# Nanobody design review: a Dialister glutamate ligase domain-containing protein

The target was a glutamate ligase domain-containing protein from Dialister, possibly a single domain of it: MIDDSYNANPLSMEMAFHAMRQVNGKHYFLVLGDMGELGEKEEQFHYELGKIAANIGFDGMITVGKLSRHTAMGARDAGKTNIMECTTCEDAWQRLQKMIQSGDVVLVKGSRYMHMETILELWRKSLN

The starting nanobody, numbered sequentially rather than by an antibody scheme: EVQLVESGGGLVQAGGSLRLSCVASGISFLGDWLAWYRQPPGNERDWVATILEDQTGYADSVKGRFTVSRDNAKNTLYLQMNSLEPEDTATYYCWDVYHDIWGQGTLVTVSS

Predicted starting complex, target first:
């Protein structure tokens, strides 16, 4: 489990992807929320992030938020599949729990305004 | 035709330095997410460094030794490699993420 307590920006997202792949696991899943405060190129940066994620490799991606739809588009354009776009963290959790199994690696990351910690809270509750 | 061409590789002794260049033609690097990757012999391609506008990021194995930069007027991406070690031996590739274009690579060999 890789937690997102940082503000998300393009470089921190890319570095998190590289760190995720260093963790030994069966399958790799990304749950990505919007990056904030990126200015005029925000859509391009989200799109490029999707291409970077595809290059690094993953077995599934869930996006949360409007800007992250461009991240999903970038990953699809790079040939990745198993990509779902959500508007809420609750919907993202519902889809994620149906996809993951023991031994999988999940990265949850987005700007603080996305409240991505909600997904971790829901995951912890499901363990009971 | 859109091309990225890396240069500056070669044989260098451990502890030495090299500067790699990646020149774009047919596109502009301005504003693009640019990266250096390397492929050691018999291994997968590994991330080395990234530059986006004024921000840079580095793999732990090269941090403090390598510096990525760019010259927008020359449409060129650079990788300054100092304190080279034999484990830095690889083919180095540049990548323009937005255009999704890779160069053909330049070989760096570091002898002990």
């Amino acid at each position: 489990m890789i937690d997102d307590s940082y503000n998300a920006n393009p470089l921190s997202m890319e570095m998190a992807f590289h760190a995720m792949r260093q963790v030994n696991g069966k399958h790799y899943f990304l749950v990505l929320g919007d990056m904030g405060e990126l200015g005029e190129k925000e859509e391009q940066f989200h799109y490029e992030l999707g291409k970077i994620a595809a290059n690094i490799g993953f077995d599934g991606m869930i996006t949360v938020g409007k800007l992250s739809r461009h991240t999903a588009m970038g990953a699809r354009d790079a040939g990745k599949t198993n990509i779902m776009e959500c508007t809420t963290c609750e919907d993202a959790w519902q889809r994620l729990q149906k996809m993951i199994q023991s031994g999988d690696v999940v990265l949850v990351k987005g700007s603080r305004y996305m409240h991505m910690e909600t997904i971790l809270e829901l995951w912890r509750k499901s363990l009971n | 035709e859109v091309q990225l061409v890396e240069s500056g590789g070669g044989l260098v002794q451990a502890g030495g330095s090299l500067r790699l260049s990646c020149v774009a033609s047919g596109i502009s690097f301005l504003g693009d997410w640019l990266a250096w990757y390397r492929q050691p012999p018999g291994n997968e391609r590994d991330w080395v460094a990234t530059i986006l506008e004024d921000q840079t990021g580095y793999a732990d194995s090269v941090k403090g030794r390598f510096t990525v930069s760019r010259d927008n007027a020359k449409n060129t991406l650079y990788l300054q490699m100092n304190s080279l070690e034999p484990e830095d031996t690889a083919t180095y590739y540049c990548w323009d993420v937005y255009h999704d274009i890779w160069g053909q690579g330049t070989l760096v060999t570091v002898s002990s």

All structures and binding outcomes here were computed, not measured.

## Lysine in place of Thr50

The binder's Thr50, in CDR2, lay against target Leu11 and Glu14 and hydrogen-bonded to the latter. Lysine here was expected to lower affinity sharply. No reliable complex emerged; despite its complementary charge, lysine was probably too long for the site.

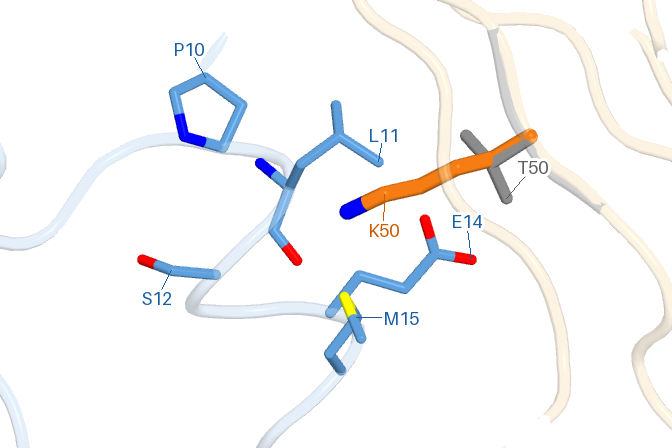
Lysine (orange) in place of Thr50 (gray), overlaid on the earlier pose, with target residues including Leu11 and Glu14 in blue. Only one of the repeated predictions is pictured each time, with dashes for its possible hydrogen bonds; only those that persist from model to model count as bonds in the text.

## Glutamine in place of Trp33, phenylalanine in place of Tyr98

In CDR1, Trp33 touched target Pro10, Glu48, Leu49 and Ile52 and hydrogen-bonded to Glu14. In CDR3, Tyr98 met target Gln44 and Glu48, with a backbone hydrogen bond to the latter. With both mutations, predicted binding fell far below that of the incumbent, the best design so far. The binder's placement became uncertain. Losing the broad indole was a plausible cause, but neither mutation was isolated.

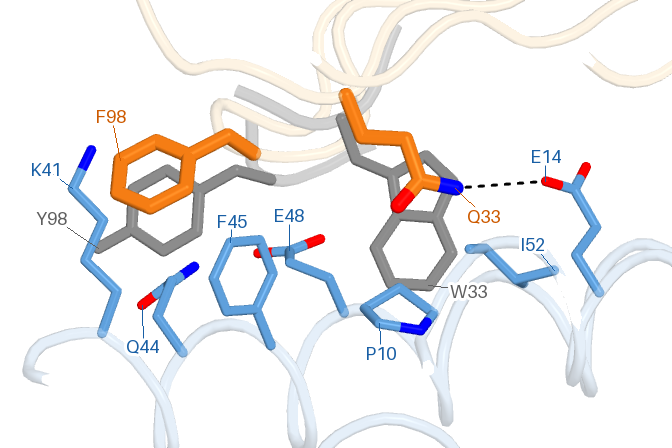
Glutamine in place of Trp33 and phenylalanine in place of Tyr98, with target Pro10, Glu14, Gln44 and Glu48.

## Leucine in place of Tyr98

This mutation replaced the binder's ring beside target Gln44 and Glu48. The modelled complex held together much less tightly than the incumbent's. It had no dependable geometry, perhaps because a purely aliphatic side chain suited these polar neighbours poorly.

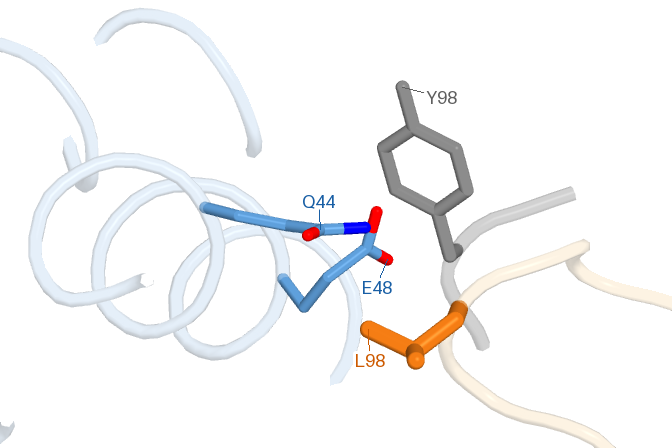
Leucine in place of Tyr98, with target Gln44 and Glu48.

## Threonine in place of Leu52

Leu52, in CDR2, rested on target Pro10, Leu11 and Phe45. The threonine variant was predicted to bind better and became the incumbent. Thr52 made no consistent target contact, so the contacts did not explain the gain.

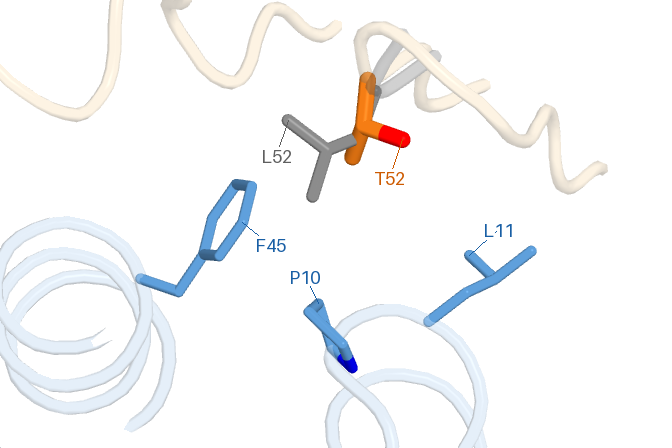
Threonine in place of Leu52, with target Pro10, Leu11 and Phe45.

## Leucine in place of Gly57, arginine in place of Tyr98

Gly57, in CDR2, grazed target Leu11, while the binder's Tyr98 now lay against target Gln44, Tyr47 and Glu48. Together the mutations were expected to reduce affinity greatly. No convincing binding arrangement remained, and this variant alone could not apportion blame.

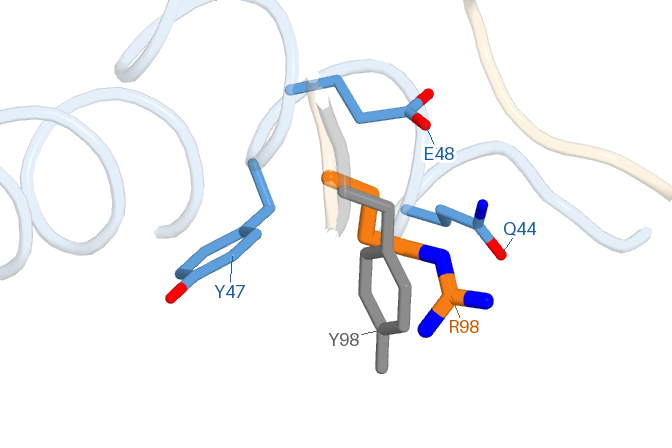
Arginine in place of Tyr98, overlaid on the earlier pose, with target Gln44, Tyr47 and Glu48.

## Leucine in place of Gly57

Here only the binder's glycine beside target Leu11 changed. Computed binding was far down on the incumbent's. Leucine alone was enough to leave the pose unresolved, suggesting either little room or a backbone shape that needed glycine.

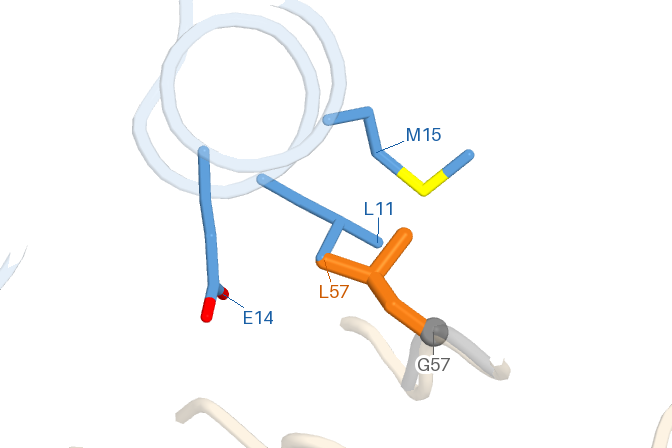
Leucine in place of Gly57, overlaid on the earlier pose, with target Leu11, Glu14 and Met15.

## Phenylalanine in place of Trp95

Trp95, in CDR3, covered target Ile52 and Asn55. The complex with phenylalanine was predicted to be much weaker than the incumbent's. Its contacts could not be assigned; the smaller ring may have failed to span both residues.

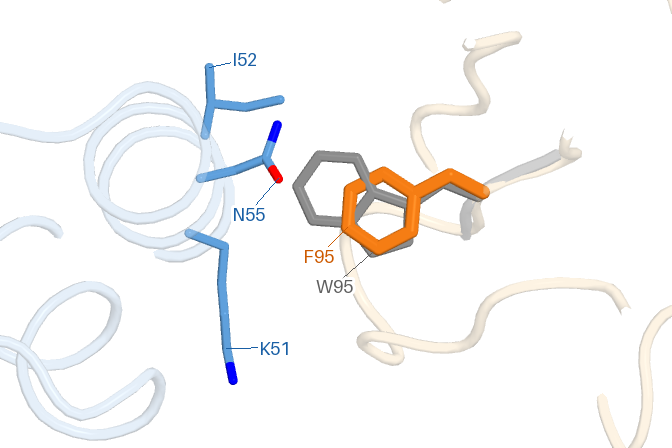
Phenylalanine in place of Trp95, overlaid on the earlier pose, with target Lys51, Ile52 and Asn55.

## Arginine in place of Tyr98

This single mutation removed the binder's ring from target Gln44, Tyr47 and Glu48. The variant bound far worse, by prediction. No trustworthy pose emerged. In this background, a possible charge pair with target Glu48 apparently could not make up for the ring's packing.

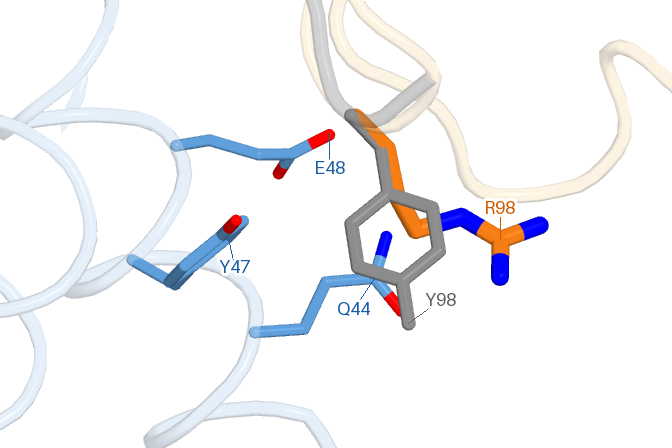
Arginine in place of Tyr98, with target Gln44, Tyr47 and Glu48.

## Tyrosine in place of His99

His99, in CDR3, had no persistent contact with the target. Tyrosine there was expected to lower affinity steeply. The binder could not be placed reliably. The contacts offered no explanation, though histidine may have supported the loop's shape.

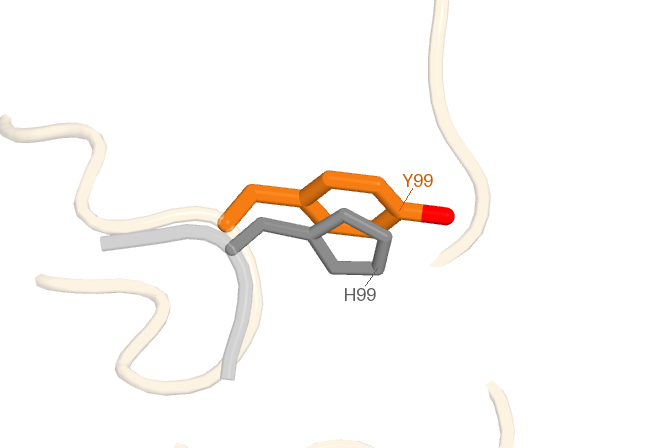
Tyrosine in place of His99, with no target residue close enough to draw.

## Tyrosine in place of Trp33, tryptophan in place of Gly57

The binder's Trp33 touched target Pro10, Glu14, Glu48, Leu49 and Ile52, with a hydrogen bond to Glu14 and a backbone one to Glu48. Its Gly57 brushed target Leu11. With both replaced, modelled binding dropped far below the incumbent's. The complex was poorly defined, and either shrinking one residue or enlarging the other could have been responsible.

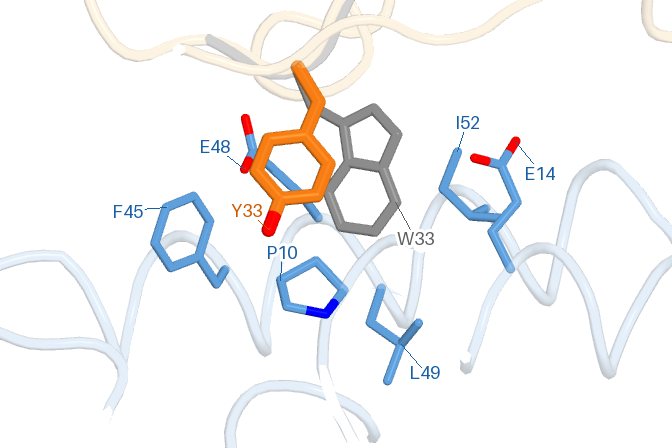
Tyrosine in place of Trp33, overlaid on the earlier pose, with target Pro10, Glu14, Glu48 and Ile52.

## Tyrosine in place of Gly57

An aromatic ring replaced the binder's glycine at the edge of target Leu11. The predicted complex was far less tight than the incumbent's. As with leucine, no clear pose survived, again suggesting that the position could not take bulk.

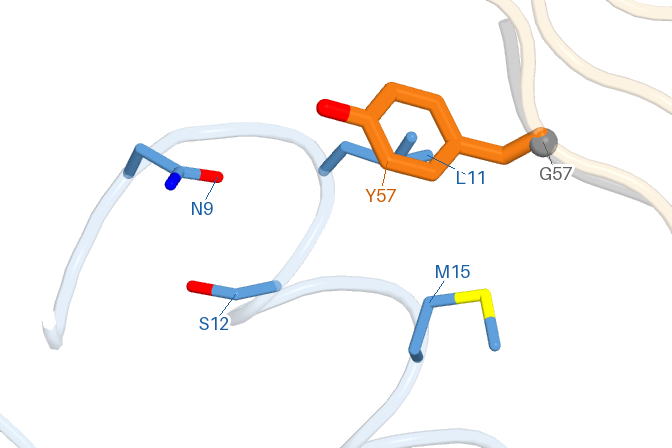
Tyrosine in place of Gly57, overlaid on the earlier pose, with target Asn9, Leu11, Ser12 and Met15.

## Isoleucine in place of Thr50

Isoleucine kept the branched shape of the binder's threonine, which touched target Leu11 and hydrogen-bonded to Glu14. This variant was predicted to bind much worse. Its interface was uncertain. Together with the lysine result, this suggested a need for a small hydroxyl-bearing side chain.

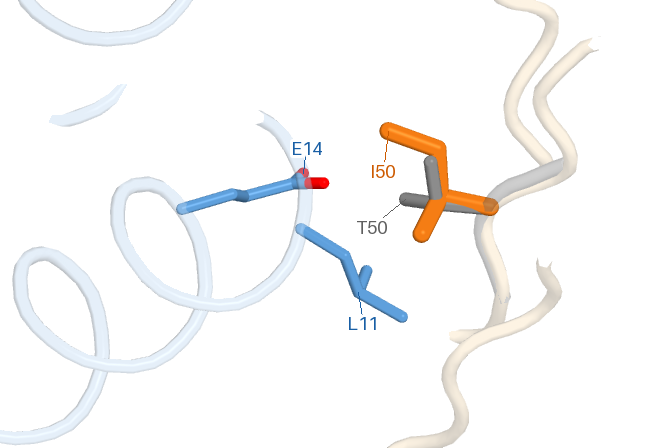
Isoleucine in place of Thr50, overlaid on the earlier pose, with target Leu11 and Glu14.

## Aspartate in place of Phe29, arginine in place of Tyr98

Phe29, in CDR1, had no lasting target contact; the binder's Tyr98 lay on target Gln44, Tyr47 and Glu48. The pair was expected to raise affinity, and both mutations joined Thr52 in the incumbent.

Arg98 formed a salt bridge with target Glu48, although it sat near the like-charged target Lys41. The binder's Asp32 lost its hydrogen bond to target Gln44 and its unfavorable proximity to Glu48, instead pairing with Lys41 and touching Phe45. The binder's Trp33 also reached target Phe45, while losing its backbone hydrogen bond to Glu48.

Since arginine alone had fared badly, Asp29 made the difference in this pairing, despite having no steady contact itself. It may have repositioned CDR1, but it was never tested alone.

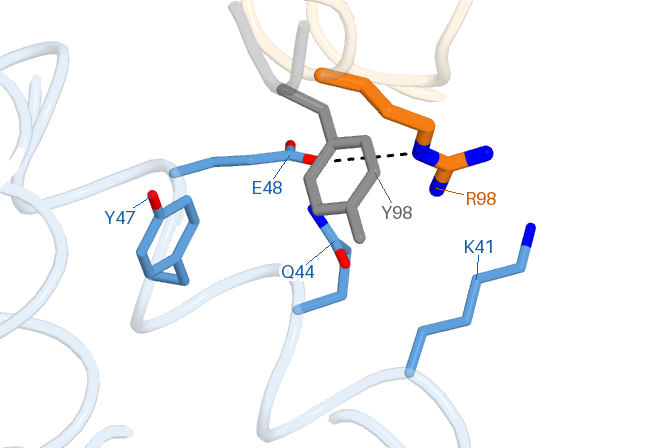
Arginine in place of Tyr98, with target Lys41, Gln44, Tyr47 and Glu48.

## Histidine in place of Gln55, tryptophan in place of Thr56

In CDR2, Gln55 leaned on target Leu11 and Thr56 skimmed it. With these mutations, predicted binding was far down against the incumbent. The new residues met Leu11 much as before, while binder Trp33 gained packing with target Glu14 and binder Tyr37 with target His18. These contacts did not account for the loss.

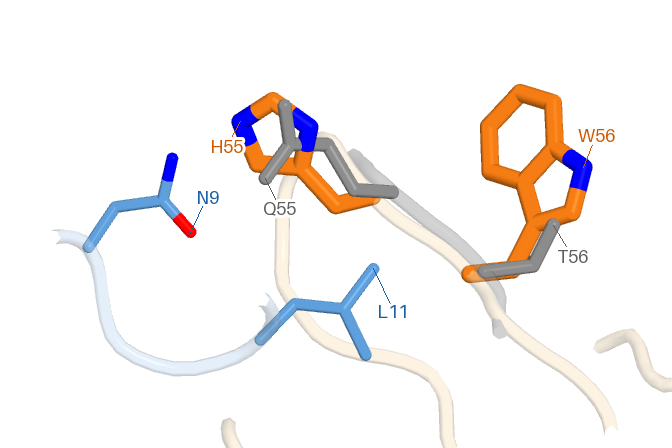
Histidine in place of Gln55 and tryptophan in place of Thr56, with target Asn9 and Leu11.

## Methionine in place of Trp33, phenylalanine in place of Val97

The binder's Trp33 hydrogen-bonded to target Glu14 and touched Pro10, Phe45, Glu48, Leu49 and Ile52. Val97, in CDR3, also sat against target Glu48 and Ile52. The variant's complex was computed to be much weaker than the incumbent's. No credible pose remained; loss of the indole, crowding by phenylalanine or both may have been the cause.

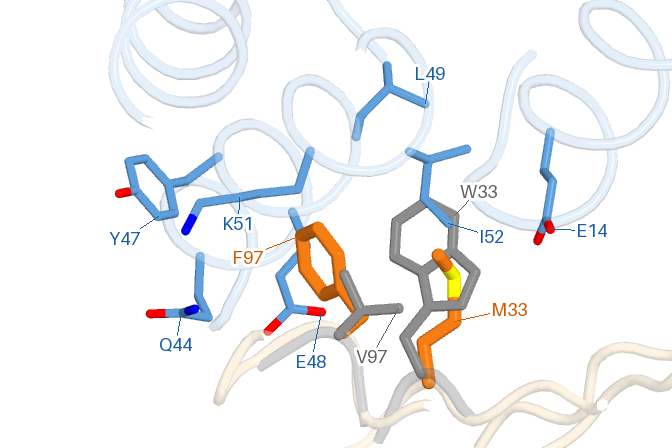
Methionine in place of Trp33 and phenylalanine in place of Val97, overlaid on the earlier pose, with target Glu14, Glu48 and Ile52.

## Phenylalanine in place of Asp32

Asp32, in CDR1, formed a salt bridge with target Lys41 and touched Phe45. The variant was predicted to bind about equally and was not kept. Phe32 lay against target Pro10 and Phe45. Elsewhere, binder Glu53 lost its salt bridge to target Lys41, and binder Trp33 and Trp95 lost contact with target Phe45 and Lys51, respectively. The new hydrophobic packing may have offset these losses.

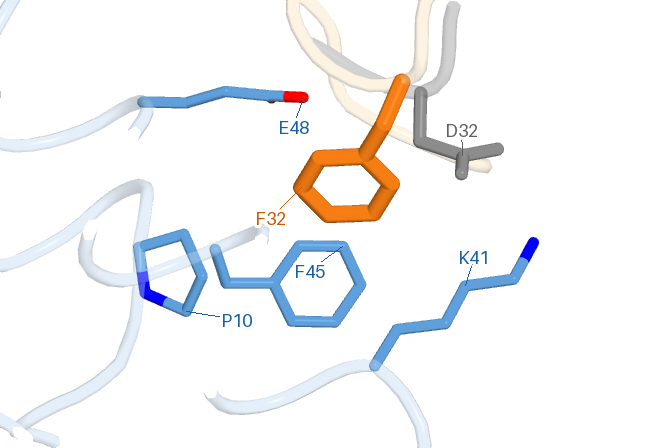
Phenylalanine in place of Asp32, with target Pro10, Lys41 and Phe45.

## Leucine in place of Thr52

The binder's Thr52 by now touched target Leu11. Restoring leucine was expected to raise affinity, and this variant became the incumbent. Leu52 covered target Pro10 and Phe45, although target Lys51 lost its packing with binder Trp95 and its salt bridge with binder Asp100. Threonine had been favored earlier, so leucine's fit to this hydrophobic patch apparently depended on the Asp29 and Arg98 background.

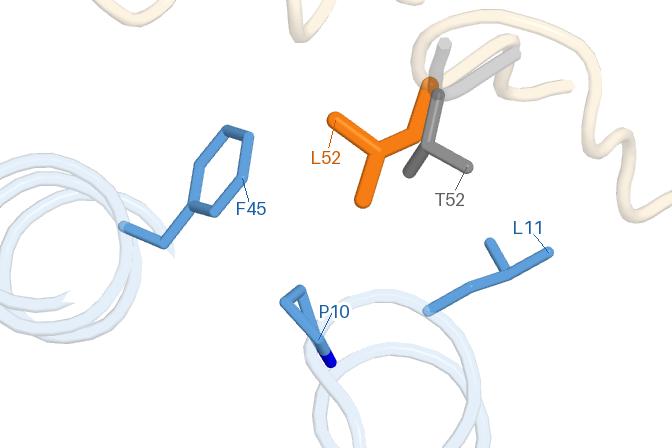
Leucine in place of Thr52, with target Pro10, Leu11 and Phe45.

## Leucine in place of Gln55, asparagine in place of Arg98

Both binder residues now made only glancing contacts: Gln55 with target Asn9 and Leu11, and Arg98 with target Gln44, Glu48 and Lys51. With both replaced, modelled binding was down against the incumbent. Leu55 scarcely reached target Leu11. Binder Asn98 and Val97 gained backbone hydrogen bonds to target Lys51, but Val97 came away from target Glu48. That lost packing, or the lost positive charge, may have mattered, though the mutations were not separated.

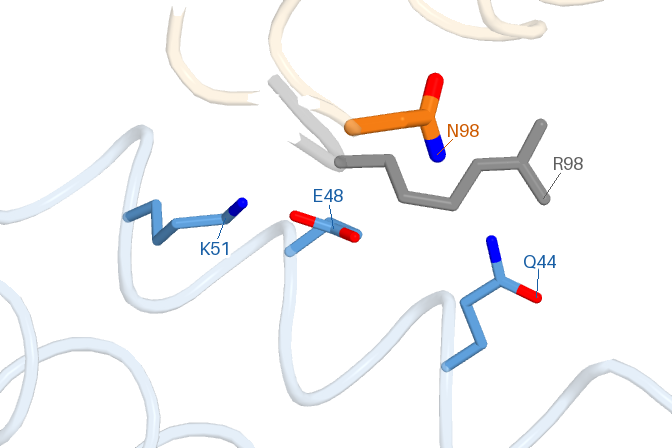
Asparagine in place of Arg98, with target Gln44, Glu48 and Lys51.

## Aspartate in place of Phe29 and arginine in place of Tyr98, in the whole complex

The best design differed from the start by only these two mutations and was predicted to bind far better, with a well-defined interface.

Its sequence: EVQLVESGGGLVQAGGSLRLSCVASGISDLGDWLAWYRQPPGNERDWVATILEDQTGYADSVKGRFTVSRDNAKNTLYLQMNSLEPEDTATYYCWDVRHDIWGQGTLVTVSS

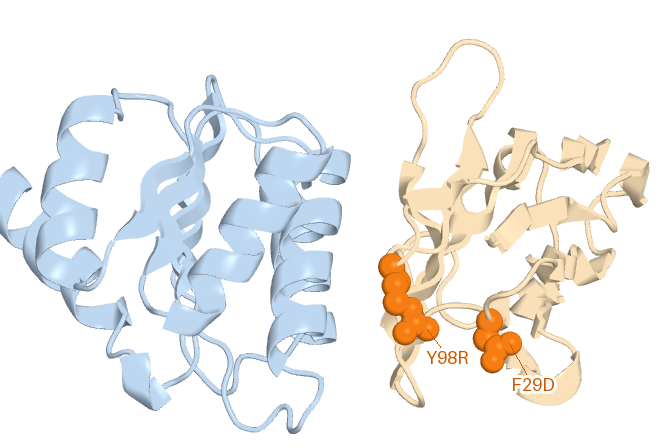
The whole complex, target pale blue and binder pale orange, with binder Asp29 and Arg98 as orange spheres.

The predictions favored a binder built around Trp33, whose indole hydrogen-bonded to target Glu14 and spanned Pro10, Phe45, Glu48, Leu49 and Ile52. In CDR2 they favored small, polar Thr50 against target Leu11 and Glu14 and, once Asp29 and Arg98 were present together, hydrophobic Leu52 on target Pro10 and Phe45. In CDR3, large Trp95 and compact Val97 covered target Ile52. The binder's acidic Asp32 and Glu53 paired with target Lys41, although phenylalanine in place of Asp32 did about as well. Framework Tyr37 and Trp47 met target Asn55 and His18, respectively, and were never varied.

The predictions disfavored bulk at binder position 57, lysine or isoleucine at 50, a smaller ring at 95, tyrosine at 99, and leucine or arginine at 98 without Asp29. Every variant replacing Trp33 or Gln55 also fared worse, though each carried a second mutation. Preferences at binder positions 52 and 98 depended on the surrounding sequence, so the predictions favored retesting such positions after other changes.